The target is an SRPBCC domain-containing protein from Bacteroidota.

Target sequence: MSYTTMVSINGTTQQVFNAISQHVQKWWGNTDNSVSSVGDEFTTSFDSTYWKFKISEFEPNTKIVWKCIEAKHIHNGYDGIEKEWEGTLVEWVLEEKGQNETILNFAHNGLVPELNCYEICFPAWERFVTQSLKSFVETGTGMPHLS

Starting minibinder sequence: QSEEEEERERRAERILRQMERLLARLRERLPEFLRSGDEGAFEEFREFFRETFRELARIQYENRDLFPDAAFSFTEIFEAFMAVREEFLERRNR

Structure prediction before any mutation:
């Protein structure tokens, strides 16, 4: 089973969508580009770790999918994790629940218990998605890991 | 509405206690794995941790509907689990 989570965010779907397409550095990690269409690429990095993504689906205010096309995952104490994200899909689906309330349905398709990185990536996503991203949209301040 | 919210809170408390018991079980066994000190014991800890983490992940998945609207967060319990793993890794070199 791939990792999934969901979170209620006090903001519009446009605000959440913009956070995920334009402001990834504000809630996740050092990010080199914003994206606006299918085929756009960006790289997010943490020290010597990086993940490069290509946008495979882009439906404004509704859905965006990041395909991991290149990975170098370094984490002390873990072997064989460097490329485990390659080919996986990070899926962001937004549902309007109220005038200023969005339900975010998050899935990392391919982040499964069989991966060696599962137990470090799962908690990290839970924190960044349900707390950092939520805080950025609601207050203007996220809790990214910038190194 | 109010009665439903109270039931969701009771369910969330039960789930949190279940996850905390898993954390307590992991913490209770940590000295046993560290005292042994051989590579077999370190691999046994990794397997026990991985299996326990998978149980937590299953609980999160089955109960994710509780928390879009609730104050309860899975983040803190998962971070507490990772802290035990980090403690194990730091101390296995001693």
């Amino acid at each position: 089973m791939s990792y999934t989570t969901m979170v209620s965010i006090n903001g519009t779907t446009q605000q959440v969508f913009n956070a995920i397409s334009q402001h990834v550095q504000k809630w996740w990690g050092n990010t080199d580009n914003s994206v606006s269409s299918v085929g756009d690429e960006f790289t997010t990095s943490f020290d010597s770790t990086y993940w490069k993504f290509k946008i495979s689906e882009f439906e404004p205010n509704t859905k965006i999918v990041w395909k991991c096309i290149e990975a170098k995952h370094i984490h002390n104490g873990y072997d064989g994790i460097e490329k485990e994200w390659e080919g996986t899909l990070v899926e962001w689906v937004l549902e309007e629940k109220g005038q200023n309330e969005t339900i975010l349905n998050f899935a990392h398709n391919g982040l499964v218990p069989e991966l060696n990185c599962y137990e470090i990536c799962f908690p990290a996503w839970e924190r960044f998605v349900t707390q950092s991203l939520k805080s950025f949209v609601e207050t203007g301040t996220g809790m990214p890991h910038l190194s | 509405q109010s009665e439903e919210e109270e039931e969701r809170e009771r369910r969330a408390e039960r789930i949190l206690r279940q996850m905390e018991r898993l954390l307590a079980r992991l913490r209770e066994r940590l000295p046993e794995f560290l005292r042994s000190g051989d590579e077999g014991a370190f691999e046994e800890f990794r397997e026990f941790f991985r299996e326990t983490f998978r149980e937590l992940a299953r609980i999160q998945y089955e109960n994710r509907d509780l928390f879009p609207d609730a104050a309860f967060s899975f983040t803190e319990i998962f971070e507490a689990f990772m802290a035990v793993r980090e403690e194990f890794l730091e101390r296995r070199n001693r």

All structures and effects described here were predicted by computation, and none was measured in an experiment.

The first variant carried Thr75→Leu, in the binder's third helix. Thr75 lay against the target's Arg127 and Gln131 and hydrogen-bonded to its Thr130. The variant and its parent, the starting design, were predicted to bind about equally well. Leucine kept both packing partners and added the target's Glu126, but without a hydroxyl it gave up the hydrogen bond. The extra packing may have offset the lost polar contact. The parent was kept.

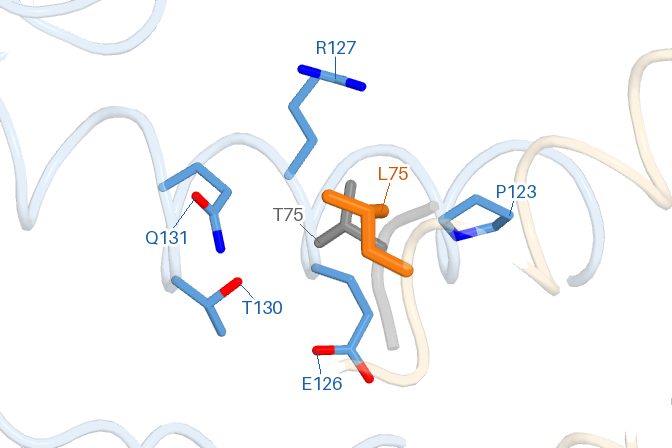
Thr75→Leu near the target's Glu126, Arg127, Thr130 and Gln131, with the old side chain in gray, the new one in orange and target residues in blue. Here and below, any dashes link polar atoms that lie close in one sampled model; the discussion ignores those that don't recur across predictions.

Ala57→Glu changed a small residue in the second helix that rested on the target's Tyr118 and Phe122. In predicted binding, the advantage went to the parent by a wide margin. The variant could not be placed on the target with confidence, so there were no new contacts to read. A methyl group fits close against aromatic rings, whereas glutamate probably needed more room and would have had to bury a charge. Ala57 stayed.

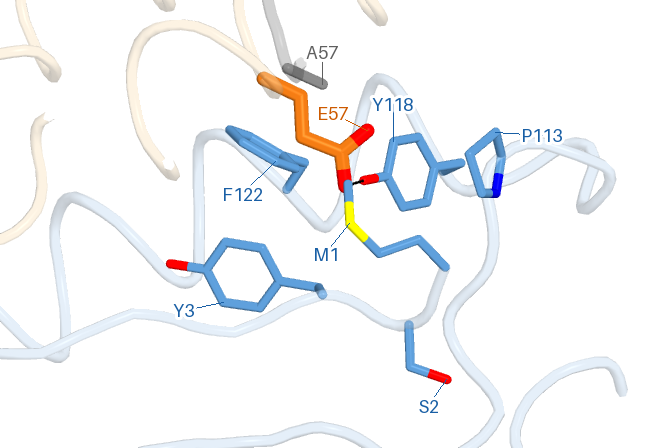
Ala57→Glu with the target's Tyr118, Phe122 and neighboring residues.

Phe53→Met + Gln60→Asn altered two positions in the second helix. Phe53 covered the target's Tyr118, Glu119, Phe122 and Pro123. Gln60 lay on the target's Phe122 and hydrogen-bonded to its Glu126 and the backbone of its Thr4. Applied to the parent, the pair was predicted to disfavor binding strongly. Met53 no longer reached Tyr118, and the shorter Asn60 only grazed the target, making neither hydrogen bond. Either loss could have mattered, and this variant could not separate them. Both edits were dropped.

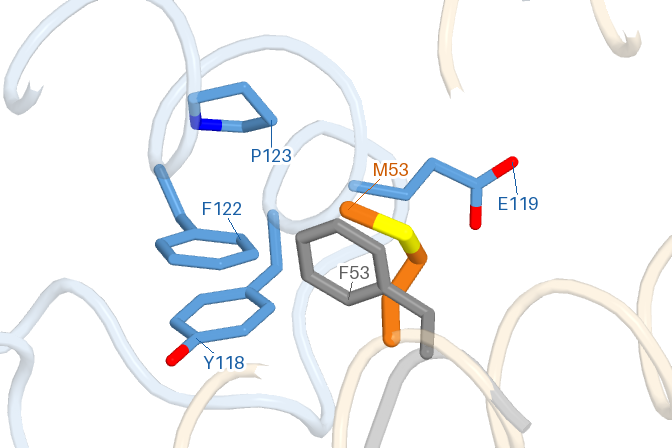
Phe53→Met beside the target's Tyr118, Glu119, Phe122 and Pro123.

Next came Asp65→Met + Arg85→Ala. Asp65, in the second helix, only brushed the target's Met6. Arg85, in the third, formed a salt bridge with the target's Glu119 and both packed against and hydrogen-bonded to its Tyr78. The prediction was that these edits greatly weakened binding, and no reliable arrangement of the complex emerged. Removing the well-connected arginine seemed the likelier cause, since alanine could replace neither its reach nor its charge, but the edits were not tried separately. Neither was kept.

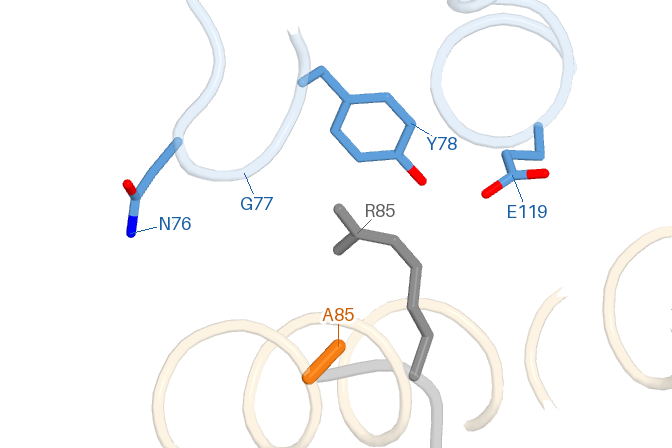
Arg85→Ala, with the variant laid onto the parent's pose, near the target's Asn76, Gly77, Tyr78 and Glu119.

In Glu3→Pro + Met82→Glu, the edits lay far apart in sequence. Glu3, at the start of the first helix, had no lasting contact with the target, while Met82, in the third, packed against the target's Glu119, Ile120 and Pro123. With these edits, the complex was expected to form much more readily. Pro3 also stayed clear of the target. Glu82 kept the contact with Pro123 and formed a salt bridge with the target's Arg127, which lost its pairing with the binder's Glu79. The binder's Arg85 gave up its hydrogen bond to Tyr78 but gained one to the backbone of Glu119, along with packing on Ile120. This reorganized polar network was a plausible explanation, although proline might also have helped by favoring the start of a helix. Both edits were carried forward in the new parent.

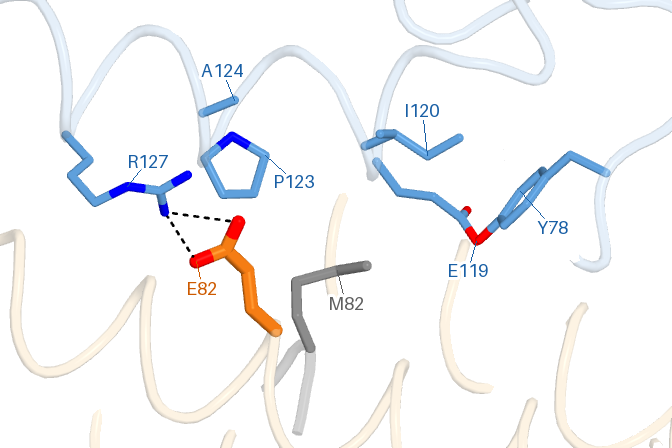
Met82→Glu among the target's Glu119, Ile120, Pro123 and Arg127.

Tyr61→Gln replaced a ring in the second helix that lay against the target's Met1. Compared with the parent, this variant was predicted to bind more weakly. Gln61 touched the target's Tyr3 and Phe122 and hydrogen-bonded to its Thr4, but the binder shifted, and its Gln60 lost both the Thr4 backbone bond and its contact with Phe122. The new glutamine seemed to have taken over its neighbor's partners, so its contacts came at a price. Tyr61 was retained.

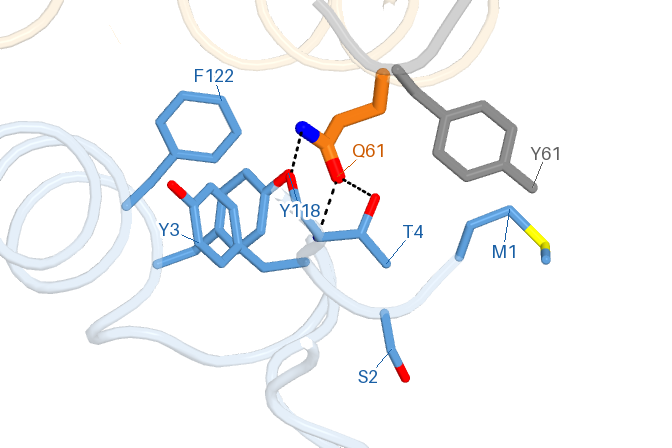
Tyr61→Gln near the target's Met1, Tyr3, Thr4 and Phe122.

Gln60→Leu exchanged an amide for a hydrocarbon of similar size. In this parent, Gln60 hydrogen-bonded to the target's Thr4 backbone and rested on its Phe122. Predicted binding favored the parent by a large margin, and the variant found no dependable placement. Leucine could in principle pack on a phenylalanine, but it could not satisfy an exposed backbone group, which suggested that this position needed a polar tip. The edit was discarded.

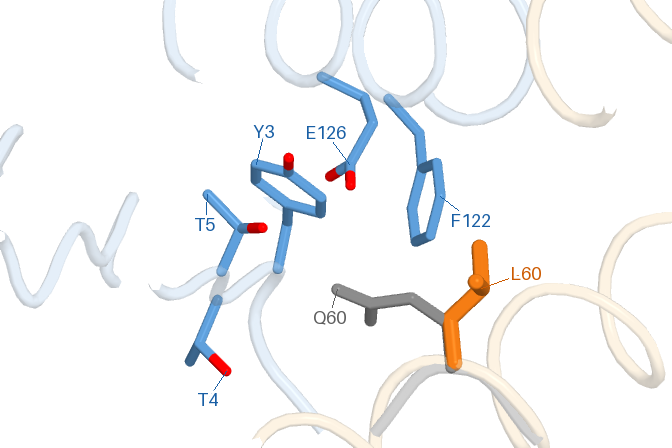
Gln60→Leu, with the variant laid onto the parent's pose, near the target's Thr4, Phe122 and Glu126.

Gln60→Asn, now on its own, shortened that same link to the target's Thr4 and Phe122 by one carbon. The edit was computed to disfavor binding. The binder shifted, and Asn60 hydrogen-bonded to the target's Glu126, Thr130 and Gln131 instead. The binder's Arg46 gained a salt bridge with the target's Glu119, but its Phe53 came away from Tyr118 and Glu119, and its Arg54 from Pro113. Asparagine was probably too short to hold the original arrangement, so polarity alone did not suffice. Gln60 remained.

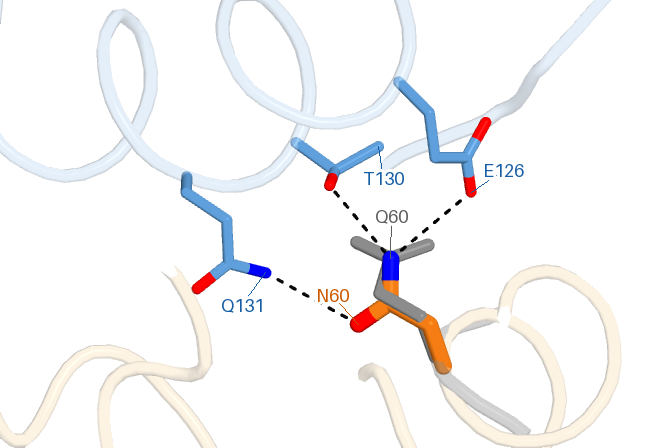
Gln60→Asn, with the old binder laid onto the new pose, beside the target's Glu126, Thr130 and Gln131.

Phe78→Leu trimmed a third-helix residue that lay on the target's Phe122, Pro123 and Glu126. The calculation suggested that this strengthened binding. Leucine kept all of those partners, and other binder residues gained packing: Phe74 on the target's Phe122, Thr75 on its Glu126 and Arg85 on its Glu119. A smaller side chain that was still hydrophobic may have let the whole helix settle more snugly. This variant became the parent.

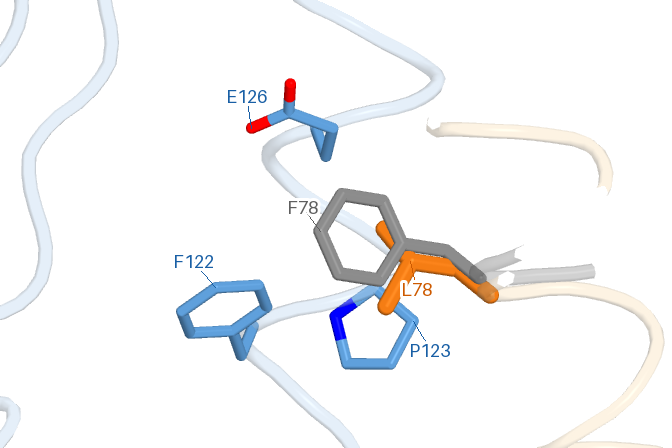
Phe78→Leu against the target's Phe122, Pro123 and Glu126.

Pro68→Val changed the end of the second helix, where proline touched Met6 and Val7 on a target strand. The complex was expected to form about as readily as before. Valine kept those contacts, reached the target's Ser8 and made a backbone-to-backbone hydrogen bond with it. Unlike proline, valine has a backbone NH to offer, but added flexibility, or the loss of packing between the binder's Arg85 and the target's Glu119, may have cancelled any benefit. The parent stood.

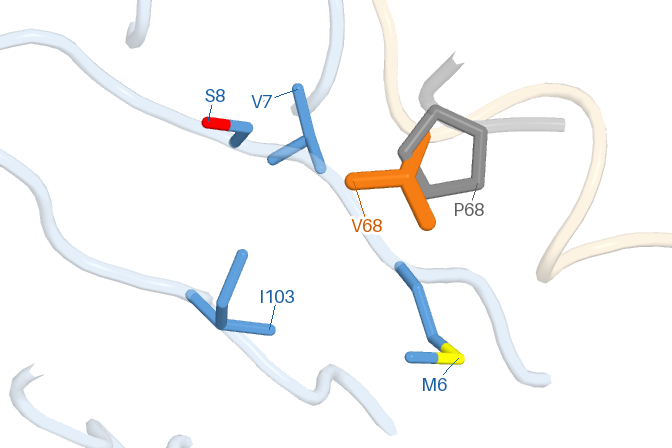
Pro68→Val alongside the target's Met6, Val7 and Ser8.

Gln60→His put a polar ring in place of the amide that contacted the target's Thr4 backbone and Phe122. Variant and parent were predicted to bind about the same. Histidine packed against the target's Thr5, Phe122 and Glu126 and hydrogen-bonded to Glu126. The Thr4 backbone bond was therefore replaceable. Taken with leucine and asparagine, this suggested that the position needed both hydrogen-bonding ability and enough reach to stay on Phe122. The edit was not adopted.

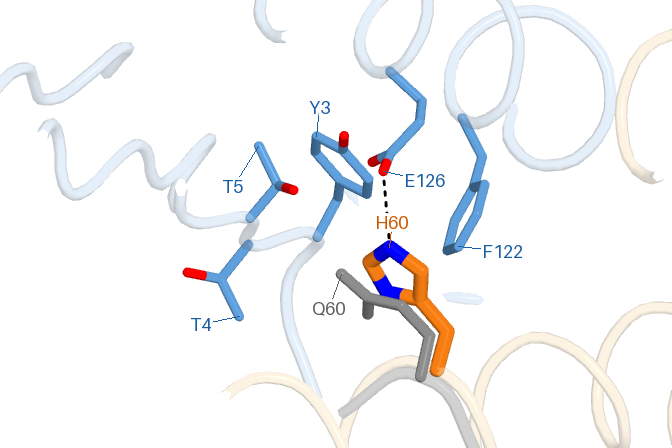
Gln60→His near the target's Thr4, Thr5, Phe122 and Glu126.

Arg46→Glu + Arg92→Ile removed two positive charges from the binder. Arg46, in the second helix, only skimmed the target's Gly77 and Tyr78, and Arg92, in the third, had no persistent contact. The parent held a large advantage in predicted binding. Neither new residue engaged the target steadily, and the binder took up a different pose. Direct contacts did not explain the result, though a more negative binder might have been less welcome near the target's acidic residues. Both arginines were kept.

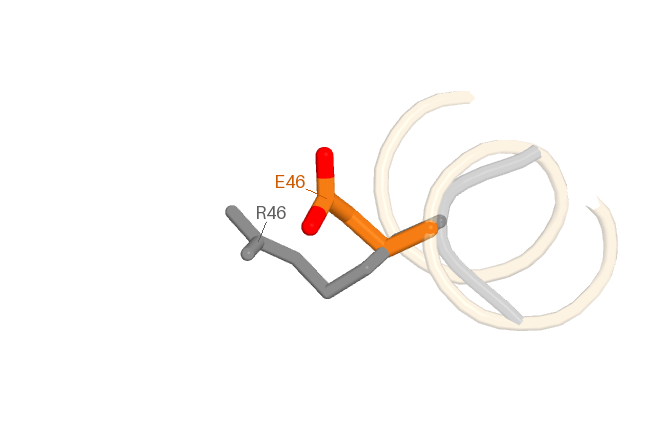
Arg46→Glu, with the old binder laid onto the new pose and no target residue close enough to be drawn.

Phe53→Met was then tried alone, replacing the ring that spanned the target's Tyr118, Glu119, Phe122 and Pro123. Applied to the parent, it was predicted to disfavor binding. As in the earlier pair, methionine lost Tyr118 while keeping the rest, and this time the binder's Arg54 also lost its hydrogen bond to the target's Pro113 backbone. A narrow, flexible chain probably covered this patch less well than a broad ring. Phe53 stayed.

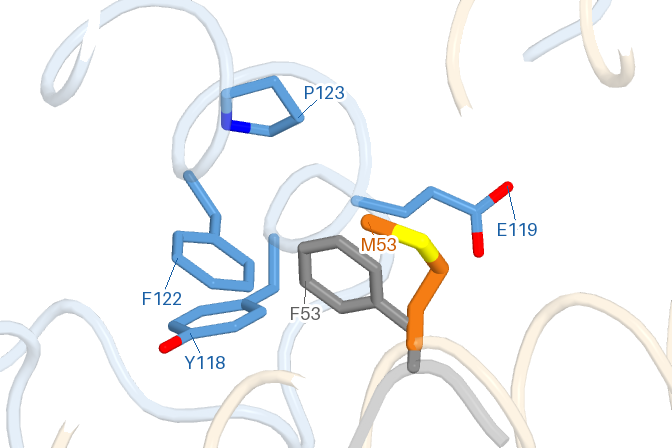
Phe53→Met with the target's Tyr118, Glu119, Phe122 and Pro123.

Glu82→Gly removed the side chain that lay on the target's Pro123 and paired with its Arg127. The modelled effect was weaker binding. Glycine made no steady contact, and the binder's Phe74 slipped off the target's Phe122. This supported a useful role for Glu82, although glycine also tends to destabilize helices, so the cost could not be assigned to the salt bridge alone. The parent was retained.

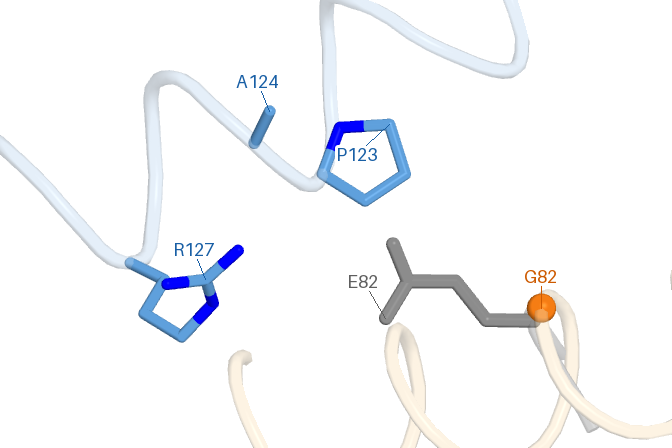
Glu82→Gly near the target's Pro123, Ala124 and Arg127.

Thr75→His changed a residue that now packed against the target's Glu126 and Gln131 and hydrogen-bonded to the latter. The complex was predicted to form about as readily with either side chain. Histidine preserved the packing and hydrogen-bonded to the target's Thr130 instead. As with leucine earlier, one contact seemed to substitute for another, suggesting a tolerant position. Thr75 was left in place.

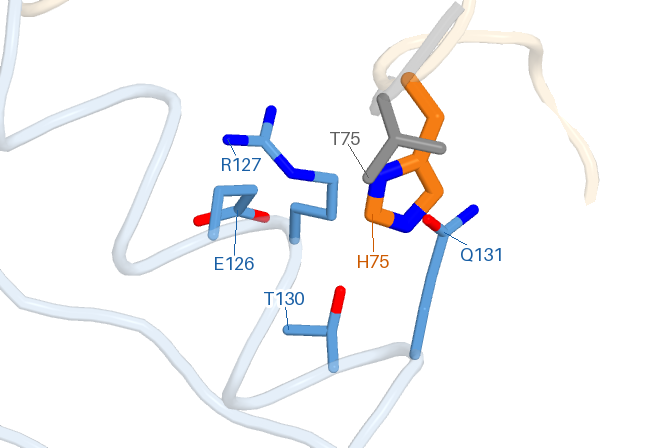
Thr75→His beside the target's Glu126, Arg127, Thr130 and Gln131.

Phe72→Glu + Leu89→Ile involved a binder loop residue with no regular target contact and a third-helix residue that lightly touched the target's Gly77 and Tyr78. Against the parent, the variant was predicted to bind about equally. Glu72 only grazed the target's Gln131, and Ile89 remained at the fringe of its Asn76, Gly77 and Tyr78. Both positions were probably too peripheral for these edits to matter, and neither was carried forward.

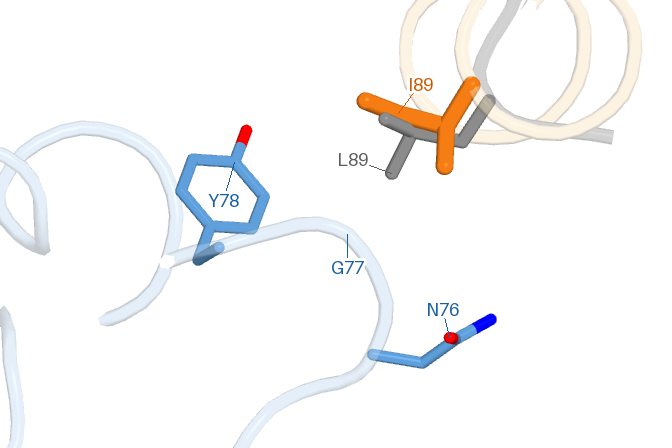
Leu89→Ile near the target's Asn76, Gly77 and Tyr78.

The best design overall carried Glu3→Pro + Phe78→Leu + Met82→Glu. It had a confidently modelled interface and was predicted to bind much more strongly than the starting design.

Final sequence: QSPEEEERERRAERILRQMERLLARLRERLPEFLRSGDEGAFEEFREFFRETFRELARIQYENRDLFPDAAFSFTEILEAFEAVREEFLERRNR

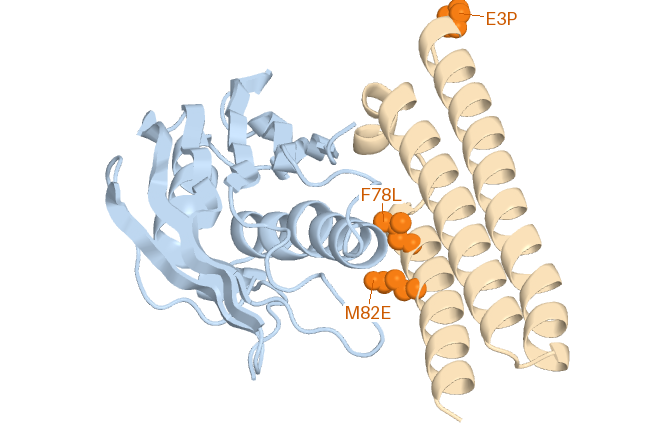
The whole final complex, with the target in pale blue, the binder in pale orange and the side chains that differ from the start as orange spheres.

For this target, the predictions favored a close hydrophobic fit over its Tyr118, Phe122 and Pro123, with a broad ring at binder position 53, a small alanine at 57 and leucine rather than phenylalanine at 78. Beside that patch, they favored a polar side chain with enough reach at 60, either glutamine or histidine, and tyrosine over glutamine at 61, against the target's Met1. They also favored complementary charges, with the binder's Glu82 facing the target's Arg127 and, less certainly, Arg85 beside its Glu119. Binder positions 68, 72, 75 and 89 tolerated the replacements tried, and Pro3 was never tested alone. The changes to avoid were a bulky charged residue at 57, a short or nonpolar one at 60, methionine at 53, glycine at 82 and the paired replacement of Arg46 and Arg92. New hydrogen bonds brought no predicted benefit when the binder shifted and gave up established contacts to make them.